Substitutions in a nanobody designed against TusB

The target was sulfurtransferase complex subunit TusB from Thalassolituus: MILHQILSGKTQTLTDLSTVINPHDGLMLIGDGCYQISNRKLTAMTSNIFARTQDVDCRGLANLAQEIDLKLINDAEWVGLTLRFNKVVSWK

The starting binder was a nanobody (VHH) of 123 residues: EVQLVESGGGLVQPGGSLRLSCAASGFDIDYTRMSWVRQAPGKGLEWVATIFEDGYSTDYVDSVKGRFTISRDNAKKSLYLQMNSLRAEDTAVYYCAALVLINARTDEYRNYRGQGTLVTVSS

A model of the two together, with the target as the first chain:
Amino acid sequence: MILHQILSGKTQTLTDLSTVINPHDGLMLIGDGCYQISNRKLTAMTSNIFARTQDVDCRGLANLAQEIDLKLINDAEWVGLTLRFNKVVSWK
Amino acid sequence: EVQLVESGGGLVQPGGSLRLSCAASGFDIDYTRMSWVRQAPGKGLEWVATIFEDGYSTDYVDSVKGRFTISRDNAKKSLYLQMNSLRAEDTAVYYCAALVLINARTDEYRNYRGQGTLVTVSS
Repeated sequence: MILHQILSGKTQTLTDLSTVINPHDGLMLIGDGCYQISNRKLTAMTSNIFARTQDVDCRGLANLAQEIDLKLINDAEWVGLTLRFNKVVSWK
Repeated sequence: EVQLVESGGGLVQPGGSLRLSCAASGFDIDYTRMSWVRQAPGKGLEWVATIFEDGYSTDYVDSVKGRFTISRDNAKKSLYLQMNSLRAEDTAVYYCAALVLINARTDEYRNYRGQGTLVTVSS
């Protein structure tokens, strides 16, 4: 199982990810990656979707995040999340 | 080959102290994120503490803040967890973990975990 950390809001980033992700993998939205909340491909790739609360809030995305099956986590929870996966890969 | 070997577990009374050690080999412990995780009987894994890649920044789960201290000795290739004011709820198998860079080109890391050391806090 891989935790994919998404730091980019570019549509191409999720397109590229979709070629390698497994349904049991995790997605963590960080910084501008939180704009991927509006991308319909997101929930189709896995049910294990997380986003950094601070990054969602400061971008005004909280209401949009509530519309999908996504867990908002703080920095301590993020550290714990990385430990649940065999690998961690970042997409910039 | 990456290896992590924990030691220092045992039986201790509530309020007591233990120091856990983790001998690390097969990777550069300098600049590697290292953590302690634990598993209480019948429970899942719980993150306890992390020392980050800079070797100075640390963070802890709220339940152990002020009681536990994570540290690292790079010369001895060892990670430590000083556990003070132990409580029955701290009873668990404690694992050393490392997030090791395996491919710098793809920014890819792998988690390694040792076999664990048992800590029992009981009267």

The site lay near the target's C terminus, where a helix led through a short loop into a strand. Binder S35 in CDR1, framework W47, and T50 and F52 in CDR2 covered a largely nonpolar helix face made of target A76, V79, G80 and L83. CDR3 ran alongside the target strand, meeting K87 through S90, and reached the loop at F85 and N86. Residues are numbered sequentially along each chain, without an antibody numbering scheme. All structures and binding effects described here were predicted by computation, and none was measured.

The starting sequence served as the working design against which a mutant was judged. The substitution D107E lengthened a CDR3 aspartate that rested against target S90. Predicted affinity decreased. The glutamate formed a salt bridge with target K92 but no longer lay against S90, suggesting that the ion pair did not repay the lost fit in this setting.

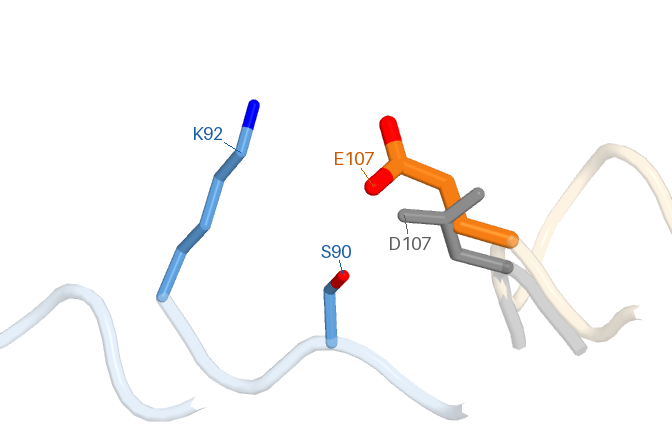
D107E beside target S90 and K92, with the old side chain in gray, the new one in orange and target residues in blue. Only one of the repeated predictions is pictured each time, with dashes for its possible hydrogen bonds; the discussion ignores those that don't recur across predictions.

F52I exchanged the CDR2 phenylalanine that leaned on target V79 for a smaller, branched side chain. The mutant fell far behind in the prediction, and no reliable complex emerged. Both residues are hydrophobic, so the size or flat shape of the ring probably mattered.

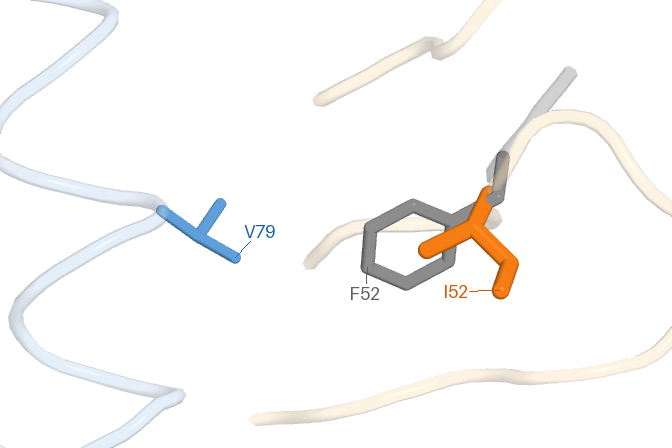
F52I shown with target V79.

D107Y put an aromatic ring in place of the aspartate next to target S90. Predicted binding was essentially unchanged, and the aspartate stayed. The tyrosine touched target S90 and K92, and its backbone hydrogen-bonded to that of S90. There appeared to be room for a large neutral residue, although the added contacts brought no advantage.

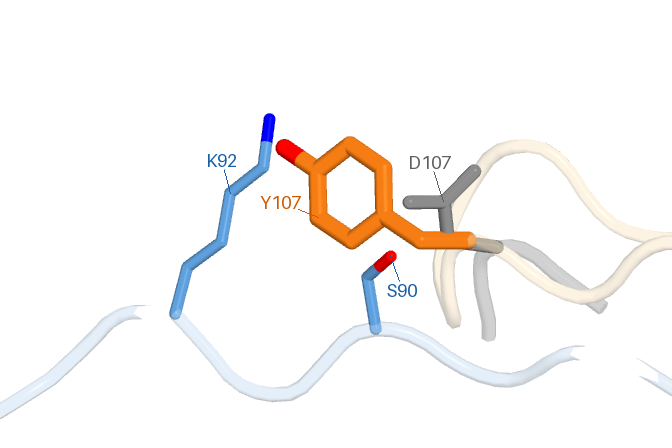
D107Y shown with target S90 and K92.

D59I/E108Y/N111S altered CDR2 and CDR3 together. Binder D59 had only grazed target A76, while E108 had formed a salt bridge with K87 and lain against V89. Binder N111 had hydrogen-bonded to the target backbone at T82 and F85 and, through its own main chain, at N86. The combination was predicted to weaken binding severely, and the nanobody could not be placed with confidence. Loss of the polar CDR3 contacts was a plausible cause, but the substitutions could not be judged separately.

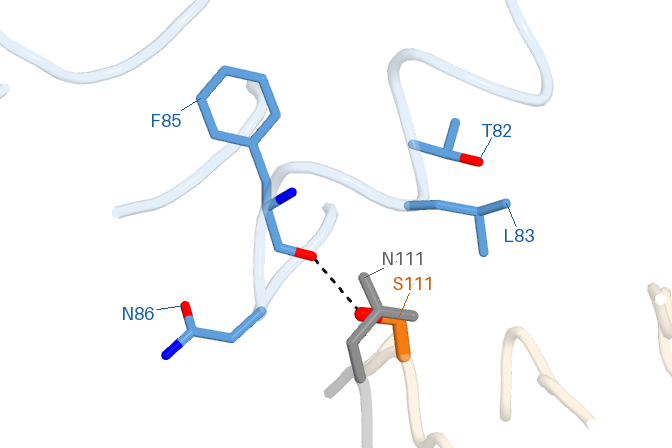
N111S shown with target T82, L83, F85 and N86.

R110Q neutralized a CDR3 arginine that lay against target K87. It outperformed the starting sequence in silico and became the working design. Glutamine preserved the contact with K87, so the gain may have come from no longer holding a positive charge beside the lysine.

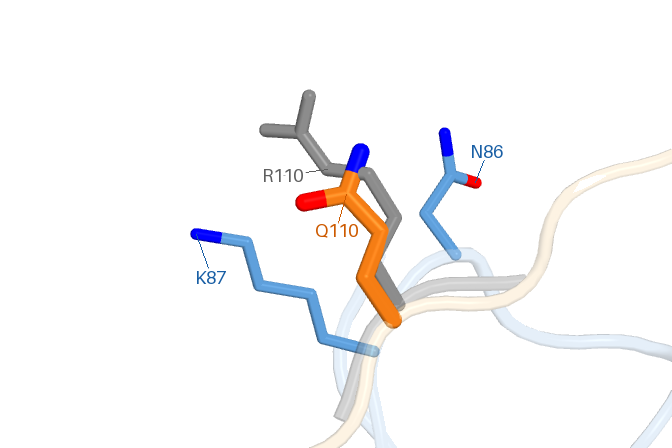
R110Q shown with target N86 and K87.

F52I/A97V/E108F replaced the ring on target V79, an alanine at the base of CDR3 that brushed target L83, and the glutamate that engaged target K87 and V89. Predicted affinity dropped sharply, leaving no trustworthy arrangement of the two chains. F52I had done as much by itself, so the result said little about the other two substitutions.

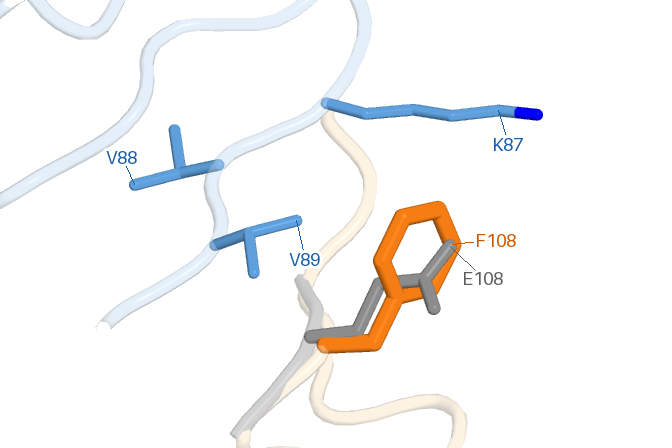
E108F shown with target K87, V88 and V89.

D107E/Q110E placed two glutamates along the target strand. In the working design, D107 now touched target S90, shared a backbone hydrogen bond with it and paired with K92, while Q110 rested on K87. The mutant underperformed in silico. All those contacts persisted and E107 added packing against K92, so the contacts did not explain the decline. E110 formed no salt bridge with K87, despite their opposite charges.

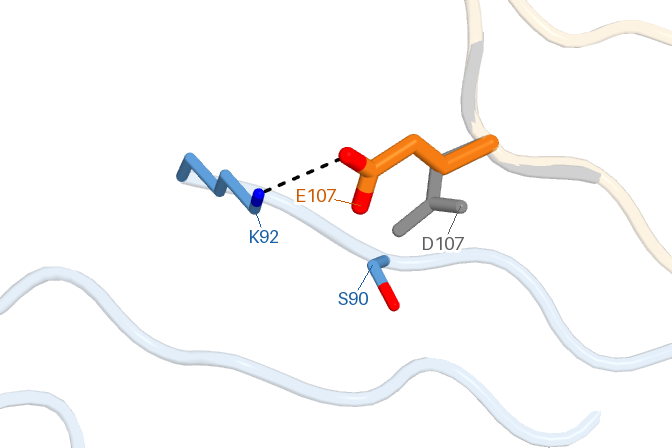
D107E shown with target S90 and K92.

D107Q/E108K/N111Q removed the acids paired with target K92 and K87 and lengthened the asparagine bonded to the backbone of target T82, F85 and N86. These changes were expected to hurt greatly, and the binding geometry became uncertain. A lysine facing K87 could have been repelled, and a longer amide could have overshot its partners, but neither effect was isolated.

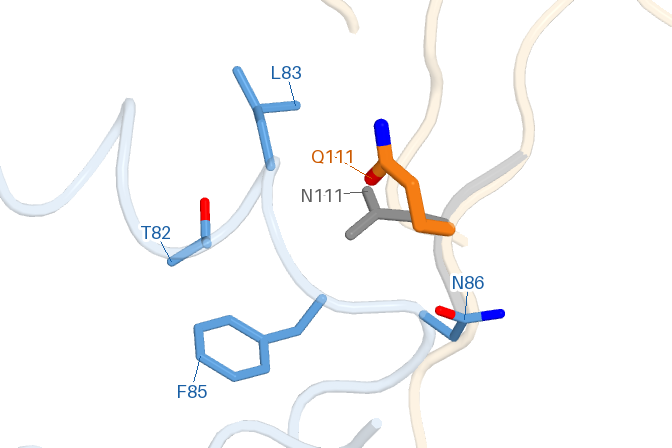
N111Q overlaid on the earlier design's pose, with target T82, L83, F85 and N86.

T50S took a methyl group from a CDR2 threonine that, in this working design, only skimmed target V79. The prediction hardly moved, and threonine was retained. Serine made the same marginal contact, while binder V37 came to rest on target L83. The methyl group seemed to contribute little here.

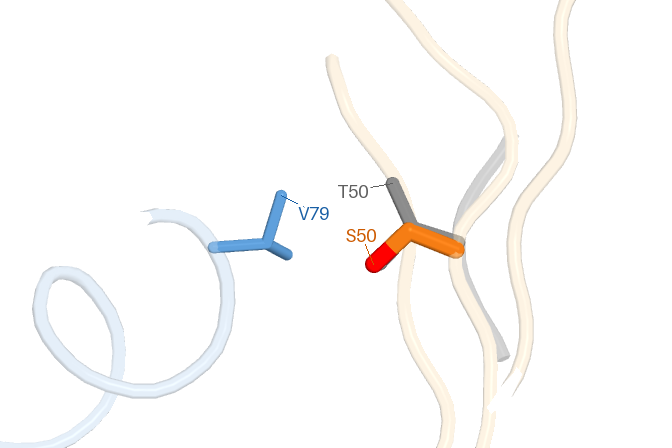
T50S shown with target V79.

E108V replaced the glutamate that paired with target K87 and lay across both K87 and V89. The mutant came out about level and was not adopted. Valine kept only the V89 contact, and binder D107 lost its packing against target S90. The salt bridge therefore appeared dispensable, at least when a compact nonpolar residue still covered V89.

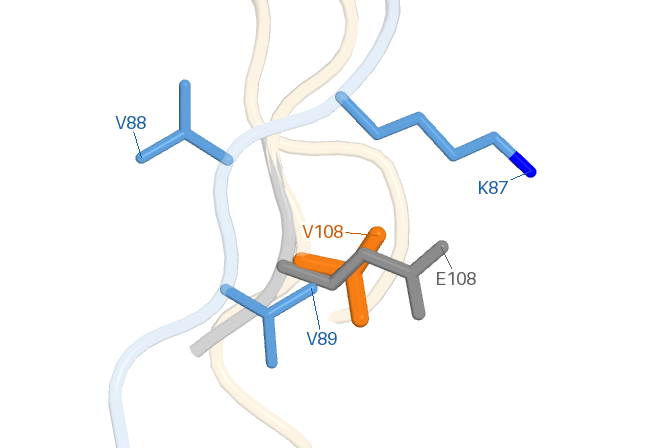
E108V shown with target K87, V88 and V89.

N111D turned an amide into an acid at the position that hydrogen-bonded to the target main chain at T82, F85 and N86. Predicted affinity fell steeply, and no dependable complex was obtained. Aspartate has nearly the shape of asparagine, but its charged side chain cannot donate hydrogen bonds. The likely explanation was that backbone carbonyls at the end of the target helix needed a donor and met a negative charge instead.

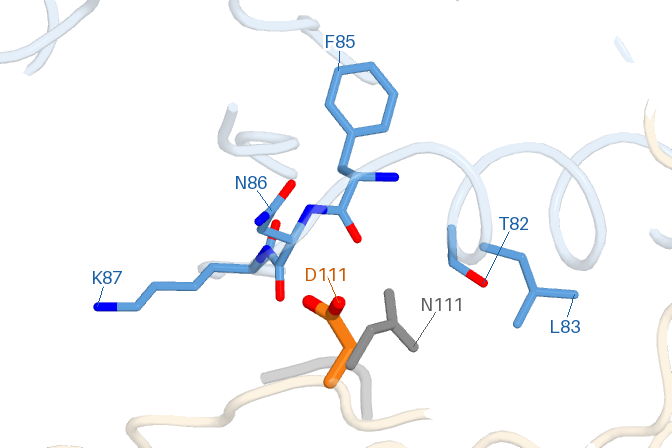
N111D overlaid on the earlier design's pose, with target T82, L83, F85, N86 and K87.

Y109K changed a CDR3 residue whose link to the target was a main-chain hydrogen bond with V88. It was predicted to strengthen binding and joined R110Q in the working design. Lysine kept the same bond and added no contact, leaving the gain unexplained. An indirect effect on the conformation or charge balance of CDR3 was possible.

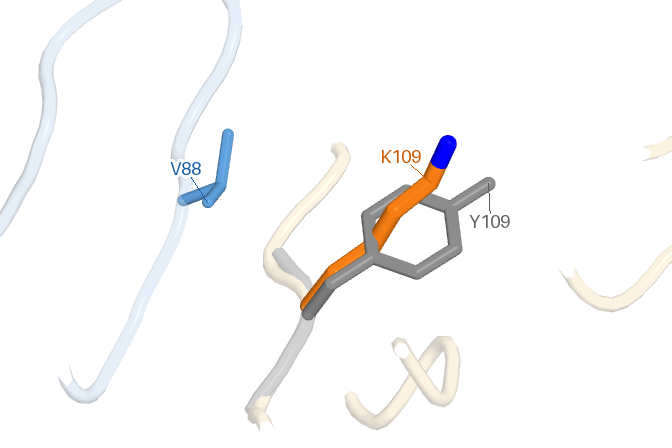
Y109K shown with target V88.

T106P/K109Y introduced proline at a CDR3 position that lightly touched target V89 and S90, and restored tyrosine at the backbone link to target V88. The pair came out behind in the prediction. P106 settled against V89, Y109 added packing on V88, and binder Q110 gained a hydrogen bond to the N86 backbone, but binder D107 lost a hydrogen bond and its packing with S90. Undoing the favorable Y109K could have accounted for the decline, so the effect of proline remained open.

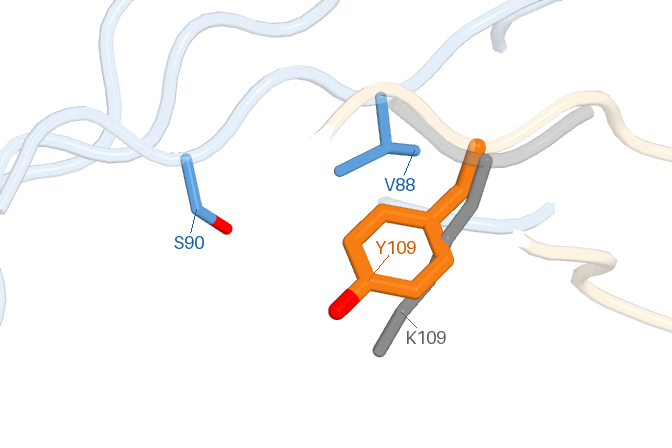
K109Y shown with target V88 and S90.

R33S/I102E involved two peripheral residues, R33 of CDR1 in faint contact with target T82 and I102 of CDR3 in faint contact with target K87. The substitutions were expected to hurt. Neither new residue held a steady contact, and binder T50 slipped off target V79, although Q110 gained a bond to the target backbone at N86. The glutamate found no partner in K87, and the old residues may have helped to position the loops.

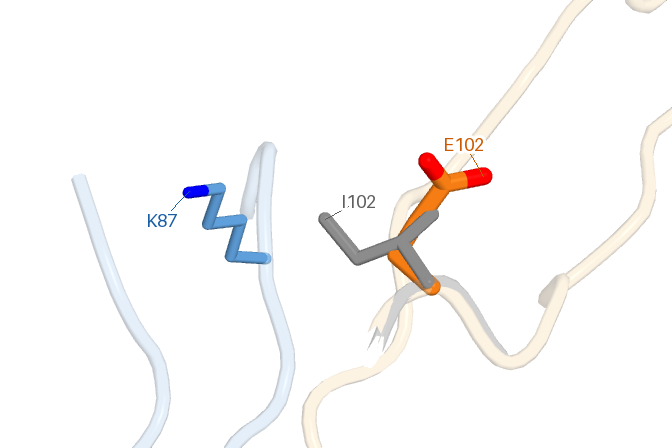
I102E shown with target K87.

T50S/F52Y changed two CDR2 residues that both pressed on target V79 in the working design. This mutant was predicted to bind more weakly. Tyrosine stayed on V79, serine barely reached it, and binder R33 gained a hydrogen bond to target T82. Since T50S had been neutral earlier, the added hydroxyl near a nonpolar patch was the likelier cause, though the background had changed in the meantime.

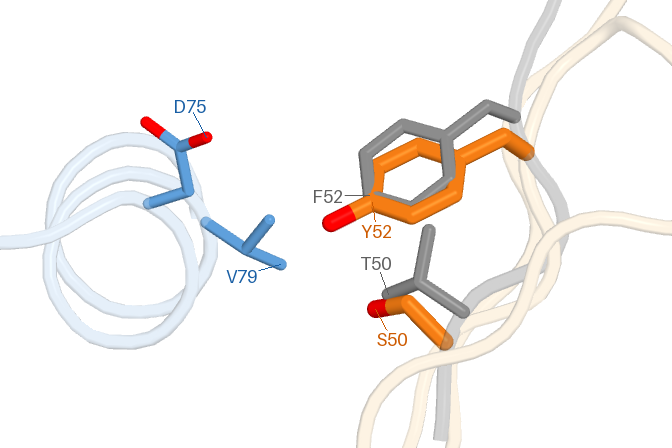
F52Y and T50S shown with target D75 and V79.

T106P/D107E replaced the threonine at the fringe of target V89 and S90 and the aspartate that touched and hydrogen-bonded to S90. Predicted affinity increased, and both substitutions were carried forward. E107 kept the S90 contacts and added a salt bridge with target K92, while P106 only brushed S90. Each substitution had appeared before in mutants that fell behind. Proline may have restrained the backbone in a way that suited the longer acid, although Q110 and K109 could also have changed its setting.

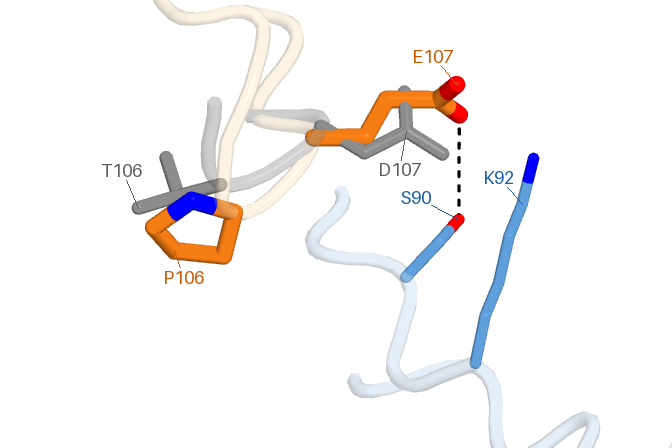
D107E and T106P shown with target S90 and K92.

D59I/N103G/A104G made the CDR2 aspartate at the edge of target A76 hydrophobic and placed glycines at two CDR3 positions with no steady target contact. The mutant came out ahead in the prediction and was kept. I59 packed against target D75 and A76, while the glycines remained off the interface. Binder P106 gained contact with target W91, and E107 lost its packing and a hydrogen bond with S90 but kept the backbone pairing. Replacing an acid near D75 with a nonpolar group may have helped, as may a more pliable CDR3, but their shares could not be separated.

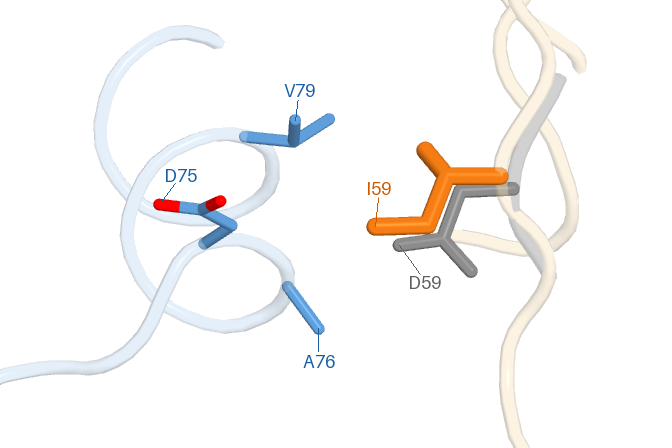
D59I shown with target D75, A76 and V79.

The best design overall carried D59I/N103G/A104G/T106P/D107E/Y109K/R110Q and far outperformed the start in silico, with a confidently predicted interface: EVQLVESGGGLVQPGGSLRLSCAASGFDIDYTRMSWVRQAPGKGLEWVATIFEDGYSTIYVDSVKGRFTISRDNAKKSLYLQMNSLRAEDTAVYYCAALVLIGGRPEEKQNYRGQGTLVTVSS

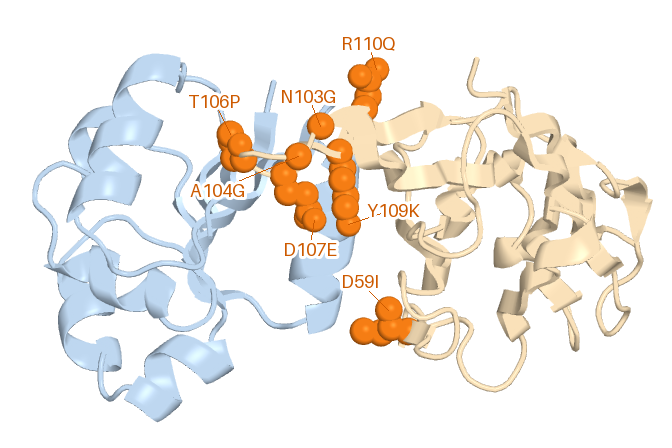
The whole final complex, with the target in pale blue, the binder in pale orange and side chains that differ from the start as orange spheres.

The predictions favored a binder that covered the TusB helix with nonpolar groups and paired its backbone with the adjoining strand. On the helix, binder S35, W47, T50 and F52 covered target A76, V79 and L83, and I59 extended the patch to D75. Phenylalanine was preferred at position 52, where isoleucine was very costly and tyrosine, tried only with T50S, fell behind. At the end of the helix, binder N111 appeared to need its short, hydrogen-donating amide. Every mutant that replaced it fared far worse, although only aspartate was tried alone.

Along the strand, the favored design bonded the main chain of binder positions 107, 109 and 111 to target S90, V88 and N86. The predictions preferred neutral glutamine to arginine at 110, beside target K87, and lysine to tyrosine at 109, while position 108 accepted glutamate or valine over target V89. Glutamate at 107 came out ahead only in company with P106. Salt bridges to the target lysines were poor guides to predicted affinity, since gaining one did not assure improvement and losing one could be tolerated. The changes most clearly disfavored were removing the ring at 52 and the amide at 111.